The target was a histidine kinase from Actinomycetaceae, or possibly one domain of it. Its site combined helices with neighbouring loops and presented hydrophobic side chains, exposed backbone and several charged groups.

Target sequence: MAWWTDPDNAATPPVTMDRVAAWLERIGWEYERRRGGDYDEIHTGAGRTQLLIEIPNPRLLSVRGRETYGTGHGPGAQERVAAAATQVNESCWVPSLFALPSQGDATTVATRALVNIEAGANDEQLHDYLGLMTTTTVERFKALRELLGIDDEEEAG

The starting design was a 69-residue minibinder: SLLSEERWKLYKEMMKVVKKEAEEKGPDFDEEDVEKIAEEFREKDPDMTDSEFNIMKTLLTFFYFNIAQ

Backbone model:
Amino acid sequence: MAWWTDPDNAATPPVTMDRVAAWLERIGWEYERRRGGDYDEIHTGAGRTQLLIEIPNPRLLSVRGRETYGTGHGPGAQERVAAAATQVNESCWVPSLFALPSQGDATTVATRALVNIEAGANDEQLHDYLGLMTTTTVERFKALRELLGIDDEEEAG
Amino acid sequence: SLLSEERWKLYKEMMKVVKKEAEEKGPDFDEEDVEKIAEEFREKDPDMTDSEFNIMKTLLTFFYFNIAQ
């Protein structure tokens, strides 16, 4: 039996996708878990923001956000979205928004938040990480939409 | 550490009310209605701190965004 179970330290078990799913159930979110090749993915969302939660390796917990906007044709459409994302980034610390290359008349903006989980986490720590990562991601996209003049229910023109 | 177990139980009750009222009111239900529900629960619980309330309201609002998509 390991002496490291000393009560001076709170247990920090490995962070797993089962524990991530349990947290989503606790906060009432609907989600889809996909059993992937190298690792499982959790797909969820809030409003227009699509979220992807992953543990790509034992050291990282990742929350990626995405939104796609119709920006129309023309030389300025992609740049307008990218400039707005940059403006949001300058007023916020992390996670950063970045525009992906245009696909026709649509632009996708993404974020990625990462936390080091190599030492594990107790439930309180894990819930804090997930809460922060998901809510700040949704708030970044809300800020972006406000700059772009996009309603939660509209496509950008 | 976000919320105590007692507050998680209360949060569950708030989610049930939001879900029920959103279903009953339909498309006219919005974020302002979520805030009113949270405020009503706070009025019944005078020991709730500002910090607890803000956390619970934020989680409740994002719960609503999740189920409304």

All structures and binding effects described here, however plausible, were computed and not measured.

At the start, the binder's first helix laid W8, Y11 and M15 against target I27. Its third helix placed L59, F62 and F63 along target I27, G28 and W29, then ran past the target's G45–G47 loop. The binder's N-terminal tail lay by target E124, H127 and D128. Each round mutated the working design, meaning the best design so far.

Round 1 introduced K12E and F65I, and binding was expected to be stronger than the starting design's. In the first helix, binder K12 had made no lasting contact, whereas E12 lay against target R26 and formed a salt bridge. In the third helix, I65 gave up F65's contact with target A46 and its backbone hydrogen bond to target G47. The pose also shifted, bringing binder L2 and L3 into backbone hydrogen bonds with target D128. Charge complementarity was a plausible cause, though neither mutation was tested alone. Both were kept.

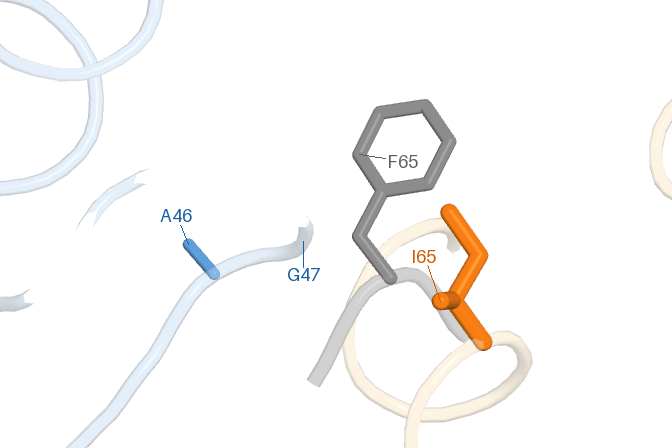
F65I beside target A46 and G47, with the old side chain gray, the new one orange and target residues blue. Here and below, any dashes link polar atoms that lie close in one sampled model; a bond that most other predictions lack is treated as absent in the text.

Following M56L and F62M in round 2, the binder was predicted to hold the target more tightly. Binder position 56, in the third helix, had no stable target contact before or after. M62 retained the phenylalanine's contacts with target W29, A46 and V138 and exchanged target G47 for G45, while binder N54 gained a hydrogen bond to target E139. Flexible methionine may have fitted this junction of helix and loops better than a rigid ring, but its share of the gain was unknown. Both mutations were carried forward.

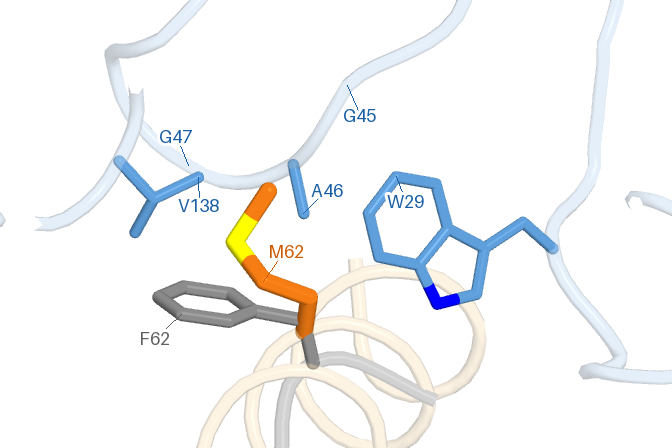
F62M among target W29, G45, A46, G47 and V138.

In round 3, L3R with L59M was a predicted loss for binding. Binder L59 had nestled among target W23, I27, W29 and T135; M59 kept a backbone hydrogen bond to W29 but packed only against target I27 and H127. In the tail, R3 found no steady partner, and the binder's first three residues lost their hydrogen bonds to target D128. Either disruption could have mattered, and the pair was discarded.

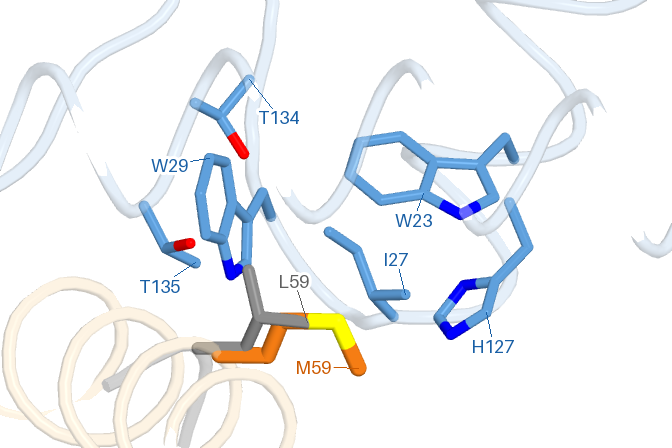
L59M with target W23, I27, W29, H127, T134 and T135.

Owing to S4R and I65W in round 4, the modelled complex weakened greatly. Binder position 4 only grazed target E124 with either side chain. I65 had by now settled against target A46, and W65 reached target G47 as well. The contacts did not explain the loss, although an indole may have been awkwardly large beside this loop. Neither mutation was kept.

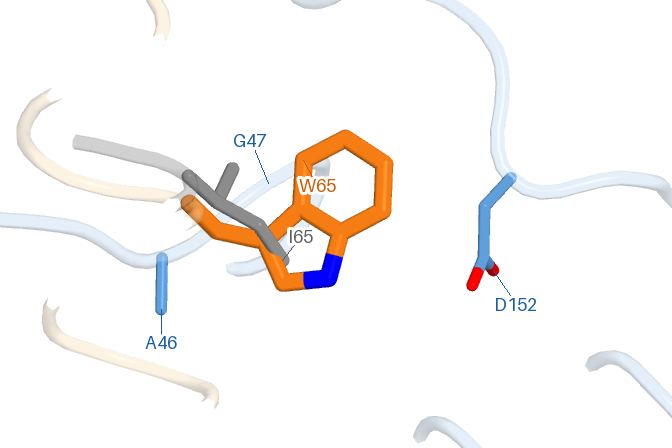
I65W with target A46, G47 and D152.

Round 5 tested W8M with L59M, and the computed verdict was detrimental. Binder W8 had spanned target W23, R26, I27 and H127, while M8 touched only R26. Binder M59 abandoned leucine's hydrophobic partners for target H127 alone, and the tail's backbone hydrogen bonds to target D128 disappeared. Thinner packing around target W23 and I27 was a likely cause. The working design stayed as it was.

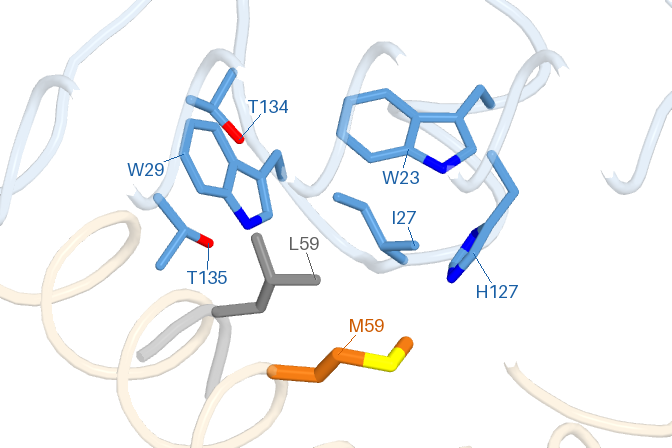
L59M shown against target W23, I27, W29, H127, T134 and T135.

Relative to the working design, M15A and N54A in round 6 made the predicted interaction weaker. Binder M15 had rested on target I27, and binder N54 had hydrogen-bonded to target E139. Alanine, with only a methyl group, maintained neither contact. The two costs could not be separated, and both mutations were dropped.

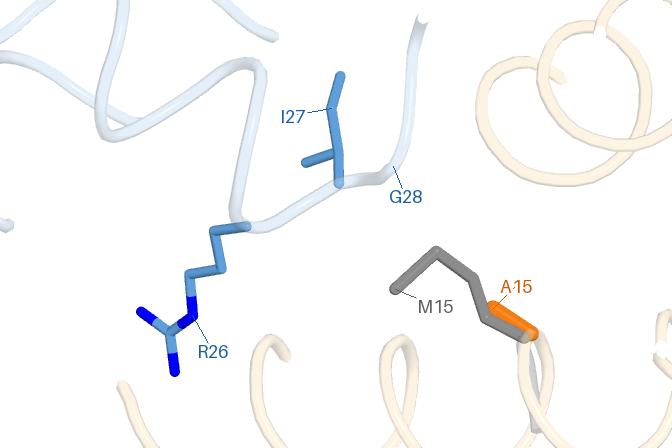
M15A near target R26, I27 and G28.

For round 7's Y11I and L59Q variant, binding was expected to be far weaker than the working design's. No reliable pose emerged, so new contacts could not be assigned. Binder Y11 had covered target I27 and hydrogen-bonded to its backbone, a bond that isoleucine's side chain cannot make. Glutamine put a polar amide where binder L59 had met hydrophobic groups, which probably carried a desolvation cost. The variant was rejected.

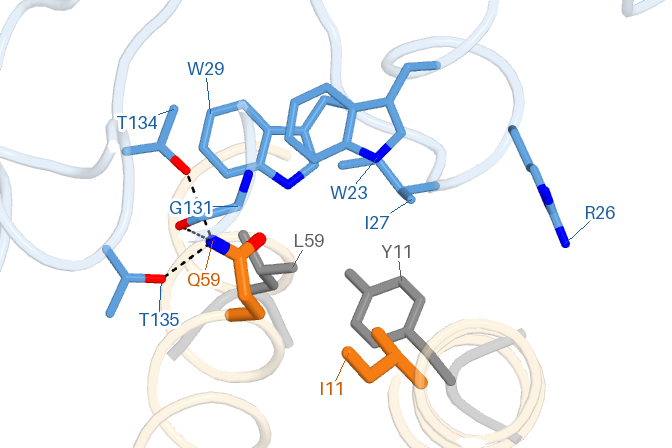
L59Q and Y11I with target W23, R26, I27, W29, G131, T134 and T135.

After Y11F and F63Y in round 8, the binder was predicted to bind much less tightly. Binder F11 still touched target I27 but lacked the hydroxyl that had bonded to its backbone. Binder Y63 sat on target G28 as F63 had, with no target hydrogen bond for its added hydroxyl. Losing a satisfied polar group, gaining an unsatisfied one, or both could have been responsible. Neither change was retained.

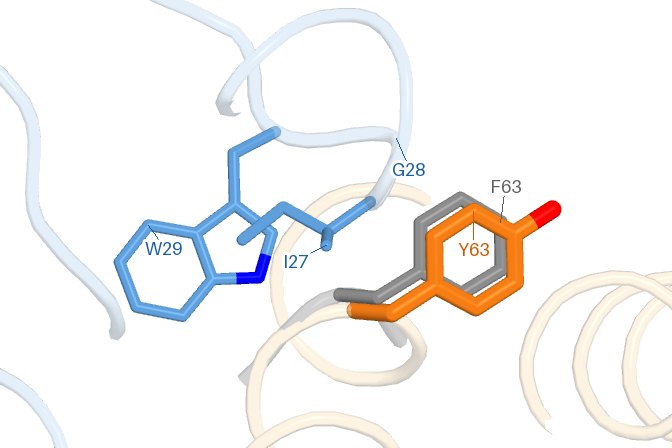
F63Y beside target I27, G28 and W29.

In round 9, E12D with I55M was a large loss for predicted binding. The shorter binder D12 preserved the salt bridge to target R26 but no longer packed against it. In the third helix, M55 touched target G131 and L132 just as I55 had, while neighbouring binder N54 lost its hydrogen bond to target E139. These modest changes did not readily explain so large an effect. The pair was set aside.

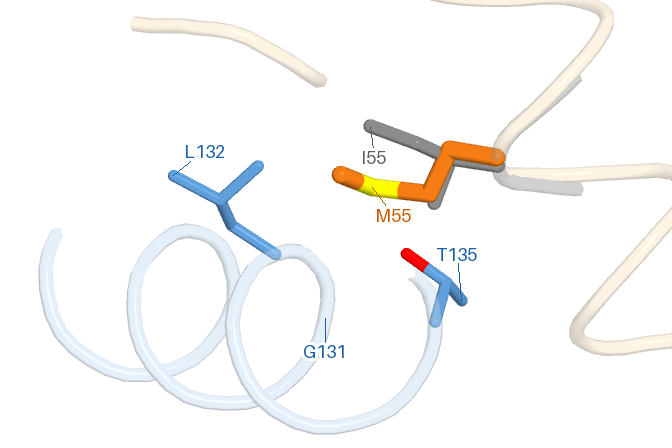
I55M beside target G131, L132 and T135.

Owing to W8M alone in round 10, the modelled complex strengthened. Binder M8 let go of target I27 but held target W23, R26 and H127, and binder L3 gained contact with H127. The slimmer side chain may have let the tail settle closer. Binder N54's hydrogen bond to target E139 was lost, suggesting that it was dispensable. This result also implicated L59M in round 5, since the two variants differed only there. W8M joined the working design.

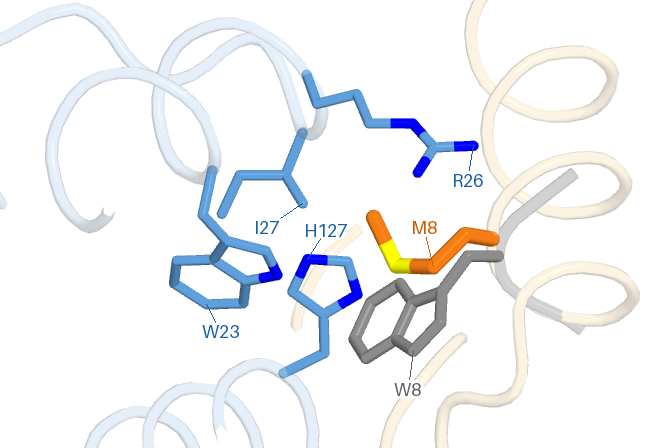
W8M among target W23, R26, I27 and H127.

Round 11 combined L3Y and M8G, with a strongly detrimental computed verdict. Binder G8, lacking a side chain, merely brushed target R26. Binder Y3 traded leucine's contacts with target H127 and D128 for target R26 and D123, and the salt bridges from binder E5 and E12 to R26 both vanished. The new contacts apparently could not repay the lost packing and charge pairing. Both mutations were discarded.

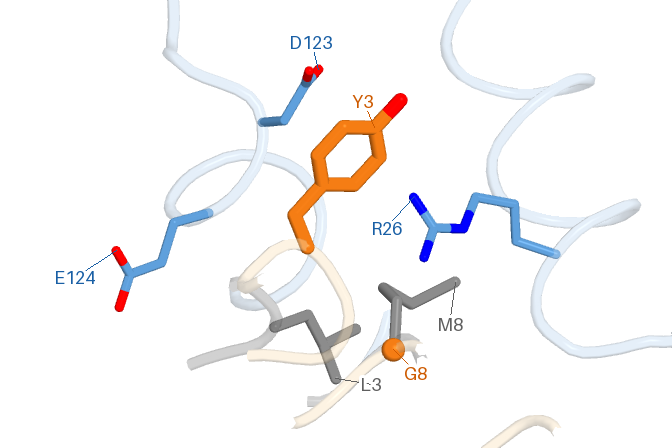
L3Y and M8G near target R26, D123 and E124, with the old binder laid onto the new pose.

Compared with the working design, E12F and I65P in round 12 made the predicted interaction far weaker. The variant could not be placed with confidence. Phenylalanine removed the charge that binder E12 had paired with target R26. Proline, replacing the isoleucine against target A46, has no backbone amide hydrogen and may have distorted the third helix. Neither was adopted.

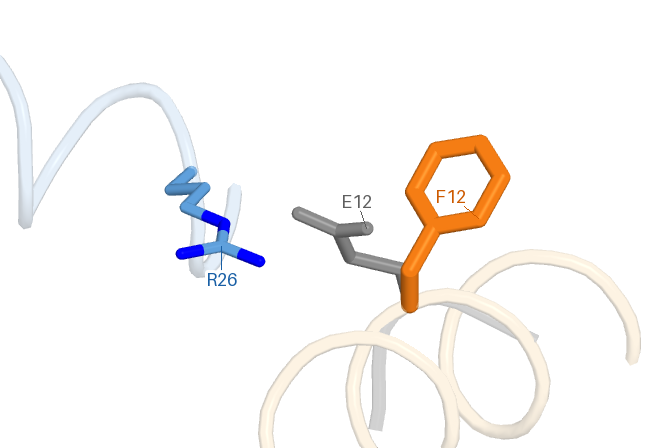
E12F beside target R26, with the variant laid onto the earlier design's pose.

For the F63D variant of round 13, expected binding was far weaker than the working design's. Binder F63 had lain on target G28, where the absence of a side chain lets a flat ring approach the backbone. Aspartate yielded no dependable pose, probably because it removed that cover and brought a charge that was costly to bury. F63 stayed.

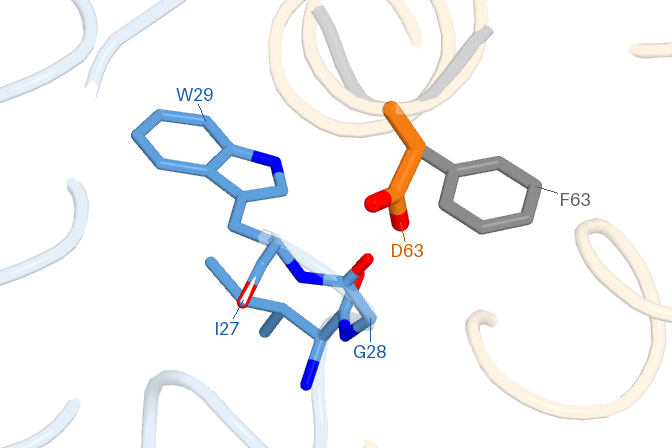
F63D near target I27, G28 and W29, with the variant laid onto the earlier design's pose.

Following L59M and F63H in round 14, the binder was predicted to bind about as tightly as the working design. Binder M59 held target I27 and W29 but lost target W23 and T135. Binder H63 kept a ring on target G28 and added a hydrogen bond to its backbone. Only F63H distinguished this variant from the poorer one of round 5, so histidine appeared to offset the methionine's cost. With no net gain, the pair was not kept.

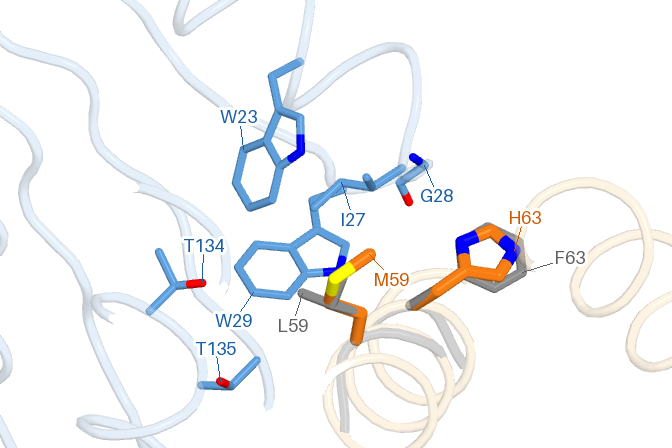
L59M and F63H with target W23, I27, G28, W29, T134 and T135.

In round 15, Q69M was computed to be binding-neutral. The binder's C-terminal glutamine had only skimmed target A46 and G47, and methionine made no persistent contact. This position probably contributed little either way, and Q69 remained.

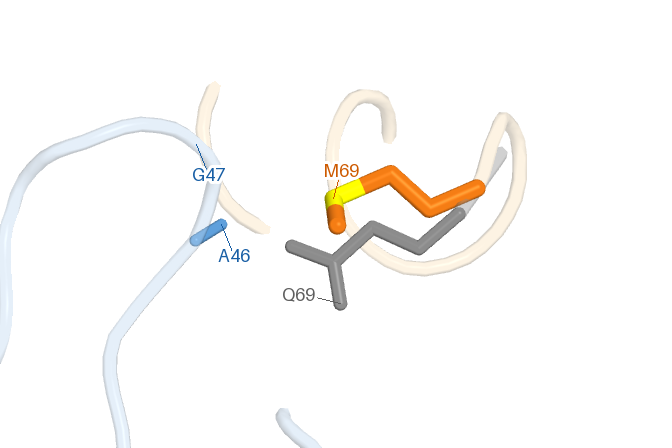
Q69M near target A46 and G47.

With L2V and M8L in round 16, the modelled complex stayed about as strong as before. Binder V2 preserved both the backbone hydrogen bond to target D128 and the contact with target L132. Binder L8 lost target W23 but still met target R26 and H127. These conservative hydrophobic exchanges seemed tolerated, but were not carried forward.

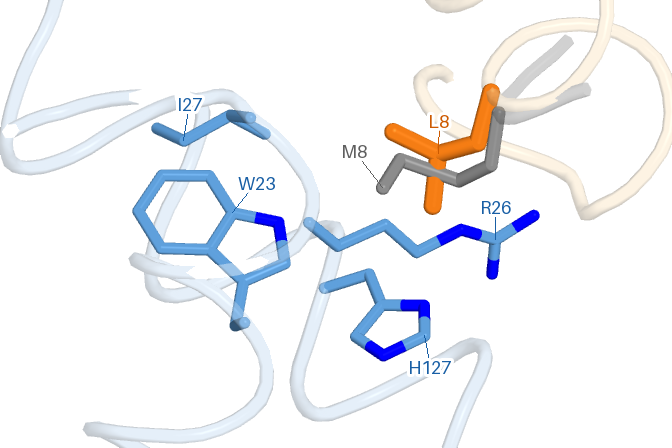
M8L with target W23, R26, I27 and H127.

The best design overall was therefore that of round 10, carrying W8M, K12E, M56L, F62M and F65I, with predicted binding far better than the start's: SLLSEERMKLYEEMMKVVKKEAEEKGPDFDEEDVEKIAEEFREKDPDMTDSEFNILKTLLTMFYINIAQ

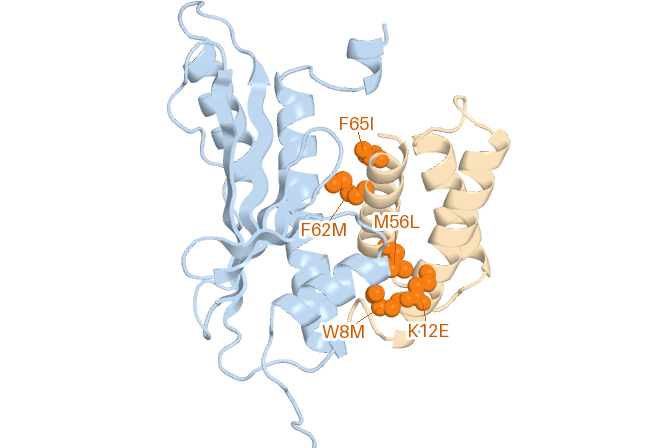
The whole final complex, with the target pale blue, the binder pale orange and side chains that differ from the start as orange spheres.

Taken together, the predictions favored a binder that covered the target's W23, I27, G28 and W29 with well-fitted, largely hydrophobic side chains. On the binder, that meant leucine at 59, an uncharged ring such as phenylalanine or histidine at 63, and methionine over tryptophan at 8, with leucine apparently tolerated there. Paired mutations gave less direct support to binder Y11 with its hydrogen-bonding hydroxyl, and to M15, I55 and M62. Around this core, the favored designs offered glutamates at 5 and 12 to target R26 and held the tail's backbone against target D128.

The predictions disfavored aspartate at binder position 63 and uncompensated methionine at 59. With the caution owed to mutations tested only in pairs, they also argued against glutamine at 59, tyrosine at 63, glycine at 8, arginine or tyrosine at 3, tryptophan or proline at 65, and shortening or removing the acidic side chain at 12.